The target is an EF-hand domain-containing protein from Chytridiomycetes.

Target sequence: MTIDKAKLLSSYAVFDSHPNGMLSLAEIDKALIHIAPDVAKDKPAIMRAYKASDKHGRQGAKKADGFISKDEFEGFVENLVKYDKIYKMFQGMDKDGDKRVNFTEFEAGRKKLGLTDGNARADFDEIDKNGGGFILFDEFCAYLTQF

Starting binder: MKEFKTSQEMYEYIVEIMEIIRKEMSGKISDETWFELHRLLYPFYLAQYIYEDSSLSKEEKKIVFEKQQELIEQIDKKMEEARKEIEENEKKNQ

Structure prediction before any mutation:
């Protein structure tokens, strides 16, 4: 199911249920279960969007307990849409469901997505810097968004 | 004493706790009490997201599970304190 960015943006009050202009991970999880259940199950994408929004440099001195402020909410939704799309691509490659993608899965997934520019082996080896023979969701995100 | 056999049972309990916070406490507790509750909830949700990561060993999952049980006990205690805060504030406003 396609994420409706406009619906998420207009639903801020569902997220900030206390209210106090601050969103915790618990509130985000709860709200997504009701508003966008297909996205709610994509925990790695939610976590990455949450952490990326905490790192936009809008914080004061306190970074350890990052909450998403009202001013950061649009950025969080934009990151969520982006990372959920990437996560669904990653899931499509991960045939065994073990949260990692080997070269065979990567090569096949690239073909199915029409992403055949360049060399699959070279791209995989760039992502798999430690040579373990697998790539993780975060490595895949870094590769796709490195620019 | 609640005793949970699975991480999913703990998660379902905490989702229910979040609904109680929404229905019974929103707008009735101080911002400080809200932050104290969510400081406990954050590591629980972080652990839940990590626990579902299939790369964790059986031993690592056991450690995370035990930490989540400890957090639930602290959350239950803070929830009781929050309810008392609401009761005391309502008595003062009568």
């Amino acid at each position: 199911m396609t994420i409706d960015k406009a619906k998420l943006l207009s639903s801020y009050a569902v997220f900030d249920s206390h209210p106090n202009g601050m969103l915790s991970l618990a509130e985000i999880d709860k709200a997504l279960i009701h508003i966008a259940p297909d996205v709610a199950k994509d925990k790695p994408a939610i976590m990455r969007a949450y952490k990326a929004s905490d790192k936009h440099g809008r914080q004061g001195a306190k970074k350890a307990d990052g909450f998403i402020s009202k001013d950061e909410f649009e950025g969080f939704v934009e990151n969520l849409v982006k990372y959920d799309k990437i996560y669904k691509m990653f899931q499509g490659m991960d045939k065994d469901g073990d949260k990692r993608v080997n070269f065979t899965e990567f090569e096949a997934g690239r073909k199915k997505l029409g992403l055949t520019d360049g060399n699959a082996r070279a791209d995989f080896d760039e992502i798999d810097k430690n040579g373990g023979g697998f790539i993780l969701f975060d490595e895949f995100c870094a590769y796709l968004t490195q620019f | 004493m609640k005793e949970f056999k699975t991480s999913q049972e703990m998660y379902e309990y905490i989702v229910e706790i979040m609904e109680i916070i929404r229905k019974e406490m929103s707008g009735k507790i101080s911002d400080e009490t809200w932050f104290e509750l969510h400081r406990l909830l954050y590591p629980f949700y972080l652990a839940q997201y990590i626990y579902e990561d299939s790369s964790l060993s059986k031993e690592e999952k056991k450690i995370v599970f035990e930490k989540q049980q400890e957090l639930i006990e602290q959350i239950d205690k803070k929830m009781e304190e929050a309810r008392k805060e609401i009761e005391e504030n309502e008595k003062k406003n009568q």

Every structure here is computed, and every binding outcome is a prediction from a modeled interface rather than a measurement.

## Round 1

Problem: In which direction does p.Met18Tyr shift predicted affinity?

Solution: Downward; affinity likely drops. Met18, in the binder's first helix, rests against target Ala26 and Glu27. With tyrosine there, the binder cannot be placed reliably, perhaps because a rigid ring crowds a space that flexible methionine fits. The starting design remains the baseline.

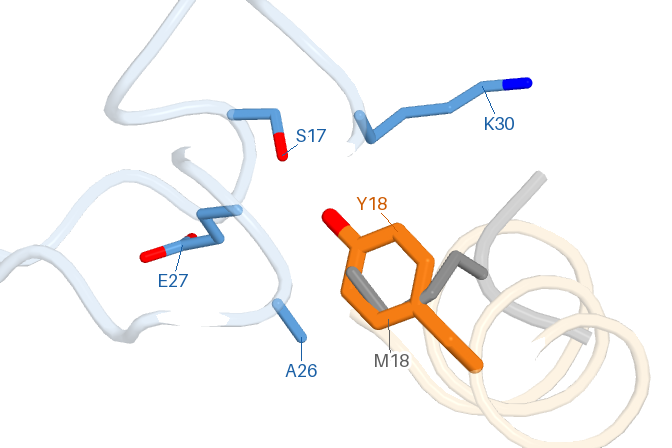
The p.Met18Tyr site, with the old side chain gray, the new one orange, and target Ala26, Glu27 and Lys30 blue. These views use one predicted model apiece and draw its polar contacts as dashes; a bond that most other predictions lack is treated as absent in the text.

## Round 2

Problem: Suppose you need a binder at least as good as the baseline. Does the variant with p.Pro43Asn, p.Tyr49Met and p.Gln69Glu clear that bar?

Solution: No, it is predicted to fall far short. Binder Pro43 and Gln69 have no consistent target contacts, but Tyr49, in the second helix, hydrogen-bonds to target Asp29 and lies against Lys43, Ile46 and Met47. Methionine lacks its ring and hydroxyl, a plausible cost, although no trustworthy complex emerges and the other mutations may contribute.

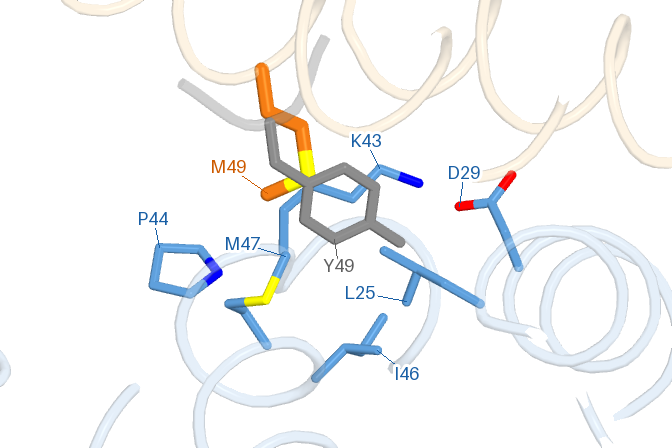
The p.Tyr49Met mutation overlaid on the baseline pose, near target Asp29, Lys43, Ile46 and Met47.

## Round 3

Problem: Would p.Ile29Glu count as an affinity-maturing change?

Solution: No, predicted affinity stays about flat. In a binder loop, Ile29 only grazes target His18, whereas glutamate settles against it. Binder Trp34 gains contact with target Ser24, but binder Arg39 loses its salt bridge to target Asp65. These effects may cancel, and the mutation is not kept.

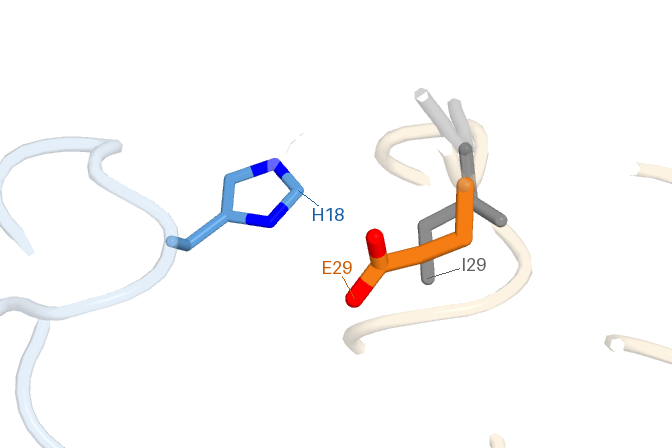
The p.Ile29Glu mutation beside target His18.

## Round 4

Problem: Say we introduce p.Glu19Tyr, p.Ser26Tyr and p.Glu52Tyr. Gain, loss, or no real change in binding?

Solution: A large predicted loss. In the baseline, binder Glu19 forms a salt bridge with target Lys30, binder loop residue Ser26 hydrogen-bonds to the backbone of target Ser17, and binder Glu52 hardly reaches target Lys99. The tyrosines remove charge and add bulk, but without a dependable model of the complex, neither can be singled out.

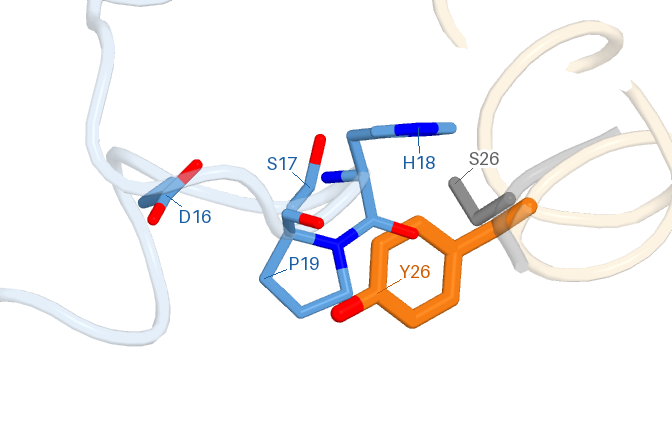
The p.Ser26Tyr mutation overlaid on the baseline pose, near target Ser17 and His18.

## Round 5

Problem: True or false: the variant with p.Asp31Asn, p.His38Glu and p.Tyr49Arg is predicted to bind less tightly than the baseline.

Solution: True, and by a wide margin. Along the binder's second helix, Asp31, His38 and Tyr49 hydrogen-bond to target His18, Ser24 and Asp29, respectively. The variant's placement is uncertain, but repulsion is a reasonable guess: the new glutamate would sit near target Glu27, and the arginine near target Lys43.

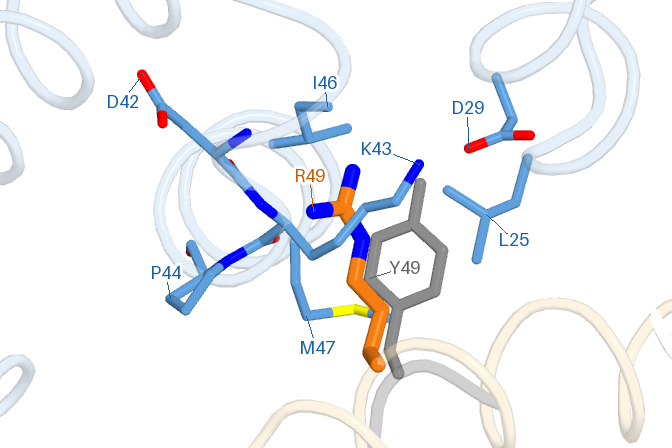
The p.Tyr49Arg mutation overlaid on the baseline pose, near target Asp29, Lys43 and Met47.

## Round 6

Problem: Is combining p.Asp31Lys, p.Leu46Phe and p.Lys78Leu harmful or helpful?

Solution: Very harmful, according to the prediction. The binder gives up Asp31, which hydrogen-bonds to target His18, and enlarges Leu46, which touches target Met47. Its third-helix Lys78 has no lasting target contact. Charge reversal or crowding could be responsible, but no reliable bound arrangement is available to check.

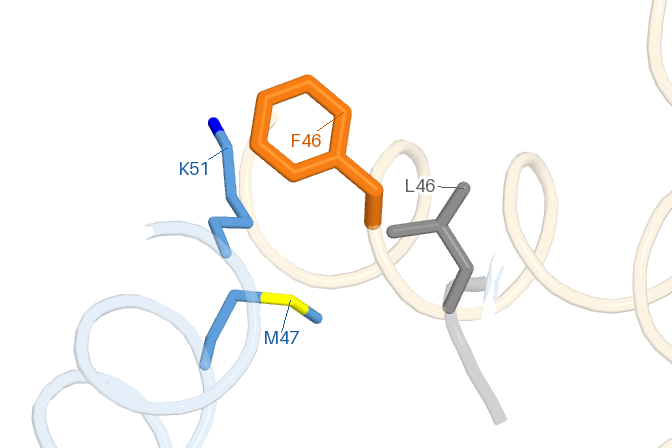
The p.Leu46Phe mutation with target Met47 and Lys51.

## Round 7

Problem: Which way does p.Met18Val move predicted affinity?

Solution: Upward; affinity likely rises, and this variant becomes the baseline. Valine keeps methionine's contact with target Ala26 and trades Glu27 for Lys30. Binder Arg22 also gains a hydrogen bond to the backbone of target Val14. Given tyrosine's earlier result, the site seems to suit a compact hydrophobic side chain.

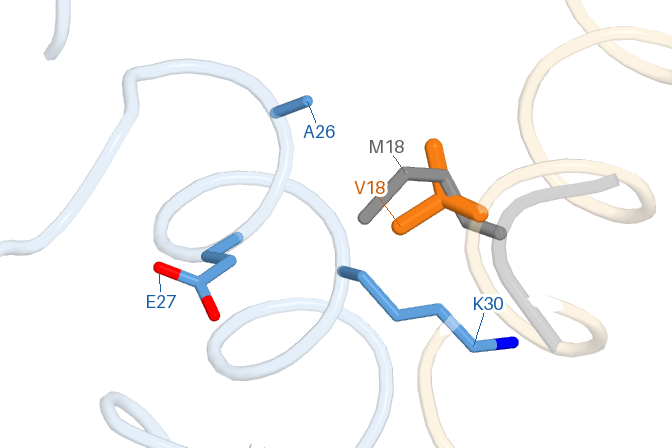
The p.Met18Val mutation with target Ala26, Glu27 and Lys30.

## Round 8

Problem: Does a variant with p.Trp34Asn, p.Phe35Glu and p.Tyr45Phe at least match the baseline?

Solution: No, its predicted binding falls far below. Binder Trp34 and Phe35 together cover target His18, Asn20, Met22, Glu27 and Phe67, while binder Tyr45 meets target Leu25, Ala26 and Asp29. Swapping two large rings for smaller polar groups probably sacrifices buried surface, though the variant has no convincing docked structure and the mutations are not separated here.

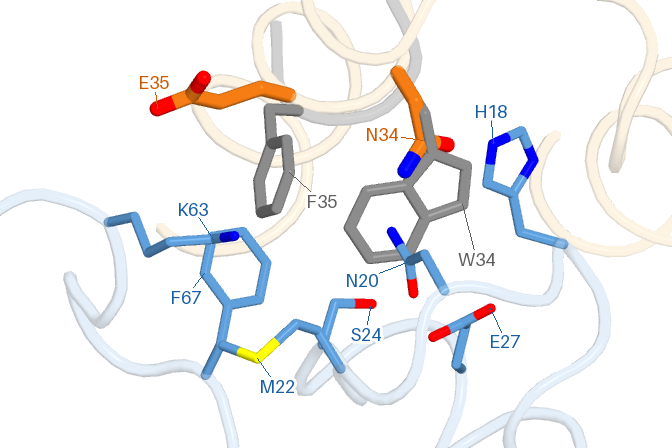
The p.Trp34Asn and p.Phe35Glu mutations overlaid on the baseline pose, near target His18, Met22 and Phe67.

## Round 9

Problem: Would p.Tyr42Asn be considered affinity-maturing?

Solution: Yes, it is predicted to mature affinity, and it joins the baseline. Tyr42, in the binder's second helix, leans on target Leu25 and Tyr50. Asparagine instead hydrogen-bonds to the backbone of target Leu25 and Gly66, and binder Leu46 takes up contact with target Leu25 and Tyr50. The short amide seems to add polar anchoring while its neighbor supplies the packing, outweighing some lost first-helix contacts.

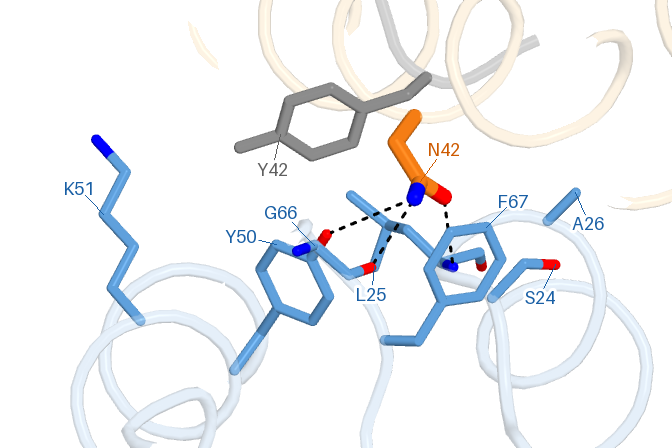
The p.Tyr42Asn mutation with target Leu25, Tyr50 and Gly66.

## Round 10

Problem: Say we build p.Ile50Ala into the binder. Gain, loss, or no real change?

Solution: No real change is predicted, so the baseline stays. Binder Ile50, in the second helix, touches target Met47, and alanine loses that contact. It may be dispensable because binder Leu46 and Tyr49 also cover this methionine.

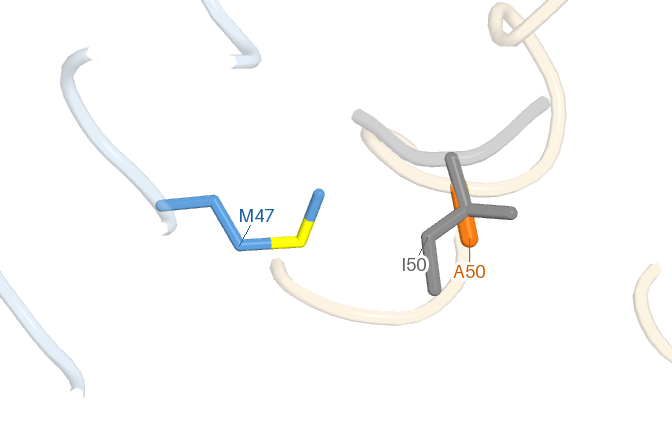
The p.Ile50Ala mutation beside target Met47.

## Round 11

Problem: True or false: the p.Tyr45Phe variant binds less tightly than the baseline.

Solution: True, its modeled binding is weaker. At this second-helix position, both rings lie against target Leu25, Ala26 and Asp29, so the contacts do not explain the drop. The only chemical difference is tyrosine's hydroxyl, which may suit the polar surroundings of that aspartate.

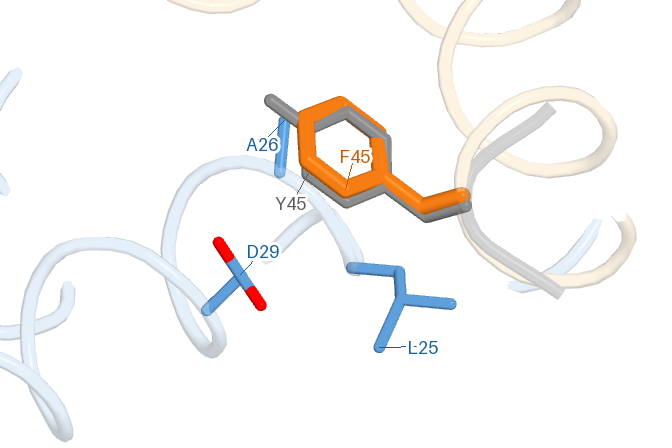
The p.Tyr45Phe mutation with target Leu25, Ala26 and Asp29.

## Round 12

Problem: Are p.Val18Ser, p.Asn42Gln and p.Leu46Asp together harmful or helpful?

Solution: Severely harmful to predicted binding. Binder Ser18 scarcely reaches target Ala26, and the longer Gln42 hydrogen-bonds to target Tyr50 instead of the backbone of Leu25 and Gly66. Binder Asp46 gains a salt bridge to target Lys51 but loses leucine's packing with Leu25, Met47 and Tyr50. The new polar contacts apparently cannot repay the combined losses.

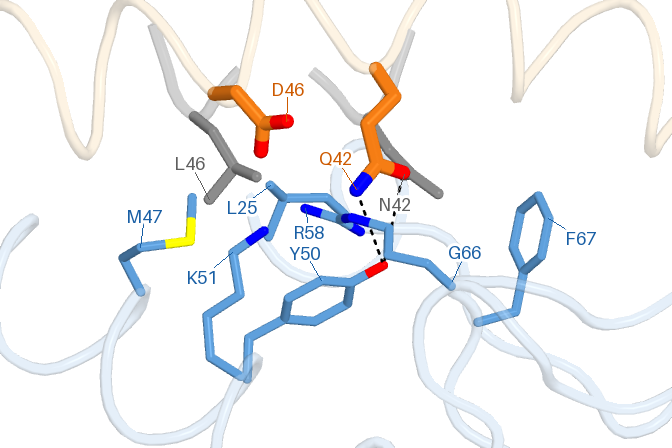
The p.Asn42Gln and p.Leu46Asp mutations with target Leu25, Met47, Tyr50, Lys51 and Gly66.

## Round 13

Problem: In which direction do p.Arg22Glu, p.Asp53Phe and p.Ser55Pro shift predicted affinity?

Solution: Upward; affinity likely rises, and all three enter the baseline. Where binder Arg22 simply touches target Ser17, glutamate hydrogen-bonds to it and forms a salt bridge with target Lys30. Binder Phe53 loses aspartate's contacts with target Lys99, including a salt bridge, but still meets Lys43 and Pro44. In the following binder loop, Pro55 rests on target Lys99, which serine only brushes. Charge pairing and nonpolar packing may both help, but no single mutation can take the credit.

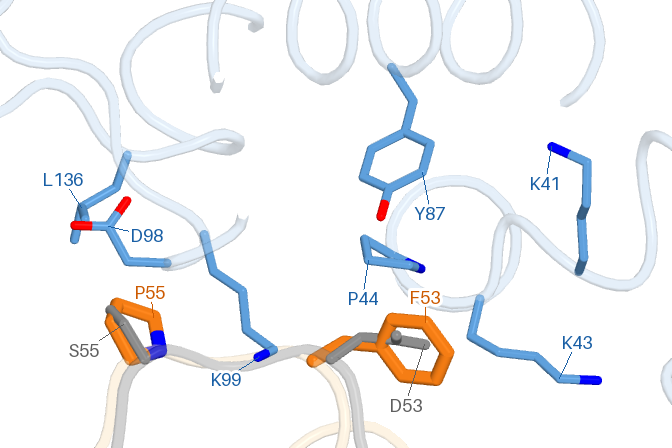
The p.Asp53Phe and p.Ser55Pro mutations with target Lys43, Pro44 and Lys99.

## Round 14

Problem: With the baseline as the bar, does a variant carrying p.Trp34Asn, p.Leu41Trp and p.Tyr49Gln clear it?

Solution: No, it is expected to bind far more weakly. Binder Asn34 still touches target His18 but loses tryptophan's hydrogen bond to it and its packing with Asn20, Glu27 and Phe67. Binder Gln49 loses target Leu25, Ile46 and the hydrogen bond to Asp29. Binder Trp41, like leucine, reaches only target Ala26. The lost aromatic coverage is a likely cause.

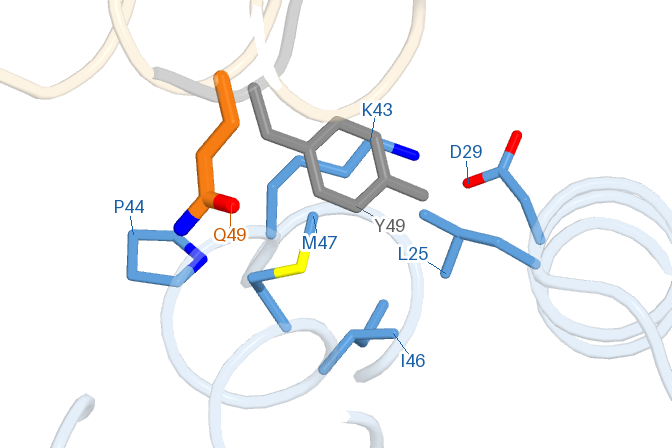
The p.Tyr49Gln mutation with target Leu25, Asp29, Lys43, Ile46 and Met47.

## Round 15

Problem: Is p.Ser54Met an affinity-maturing change?

Solution: No, it erodes predicted affinity. Either side chain at this binder loop position merely skims target Lys99, so local contacts offer no explanation. Elsewhere, the binder's first helix gains contacts while its Asn42, Leu46 and Tyr49 lose packing with target Ser24, Tyr50 and Leu25, respectively, suggesting a less favorable seating.

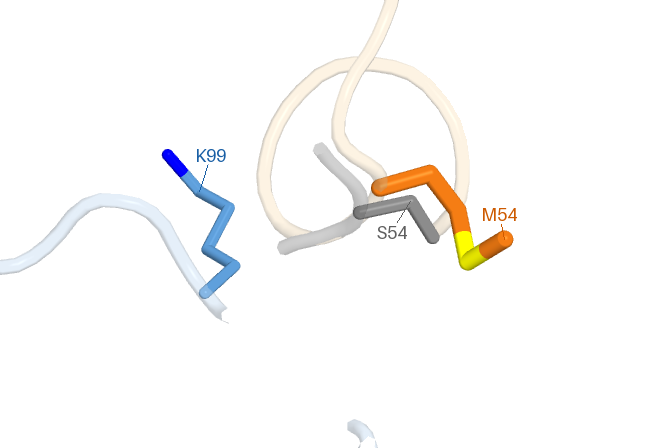
The p.Ser54Met mutation beside target Lys99.

## Round 16

Problem: Say we make p.Phe35Tyr, p.Arg39Lys and p.Pro55Thr. Gain, loss, or no real change?

Solution: A large computed loss. Binder positions 35 and 39 both stay against target Phe67, but tyrosine drops phenylalanine's contact with target Met22. Binder Thr55 lets go of target Lys99, and hydrogen bonds to target Ser17 and the His18 backbone also disappear. These scattered losses may add up, though each mutation's share is unknown.

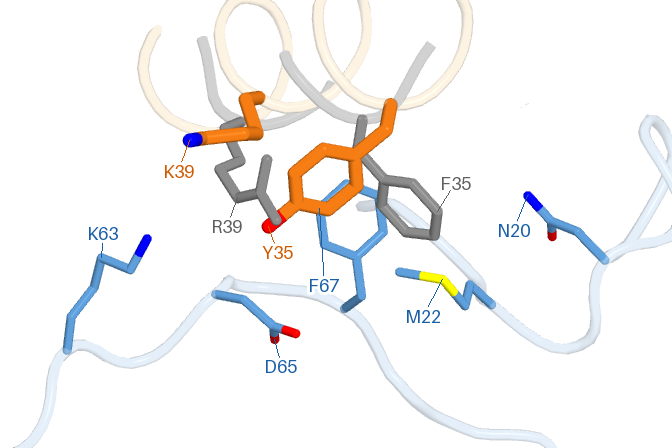
The p.Phe35Tyr and p.Arg39Lys mutations with target Met22 and Phe67.

## What the predictions favor

The best design is the baseline from round 13, carrying p.Met18Val, p.Arg22Glu, p.Tyr42Asn, p.Asp53Phe and p.Ser55Pro. It is predicted to bind far better than the starting design, with a confidently modeled interface.

Final binder: MKEFKTSQEMYEYIVEIVEIIEKEMSGKISDETWFELHRLLNPFYLAQYIYEFSPLSKEEKKIVFEKQQELIEQIDKKMEEARKEIEENEKKNQ

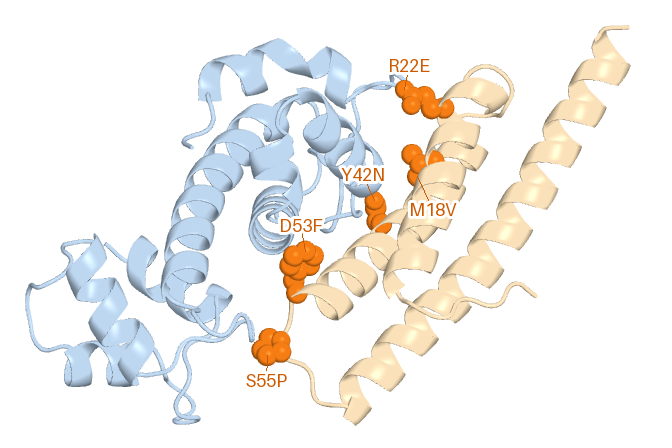
The whole final complex, with the target pale blue, the binder pale orange, and side chains that differ from the start as orange spheres.

The predictions favor an interface carried by the binder's second helix. Its aromatic Trp34 and Phe35 cover the target patch around His18, Met22 and Phe67, while its Tyr45, Leu46 and Tyr49 cover the region around target Leu25 and Met47. Between these groups, polar side chains fit: binder His38 hydrogen-bonds to target Ser24, and the binder's short Asn42 to the target backbone.

On the binder's first helix, the favored design has a compact hydrophobic residue at 18, Tyr11 hydrogen-bonding to target Asp29, and glutamates at 19 and 22 facing target Lys30. Binder Phe53 and Pro55 provide nonpolar packing, although they and Glu22 are supported only as a group.

The predictions argue against tyrosine at binder position 18, phenylalanine at 45 and methionine at 54. Less directly, since these changes come only in combinations, they also discourage replacing the binder's rings at 34 and 49 or putting a charge at 46.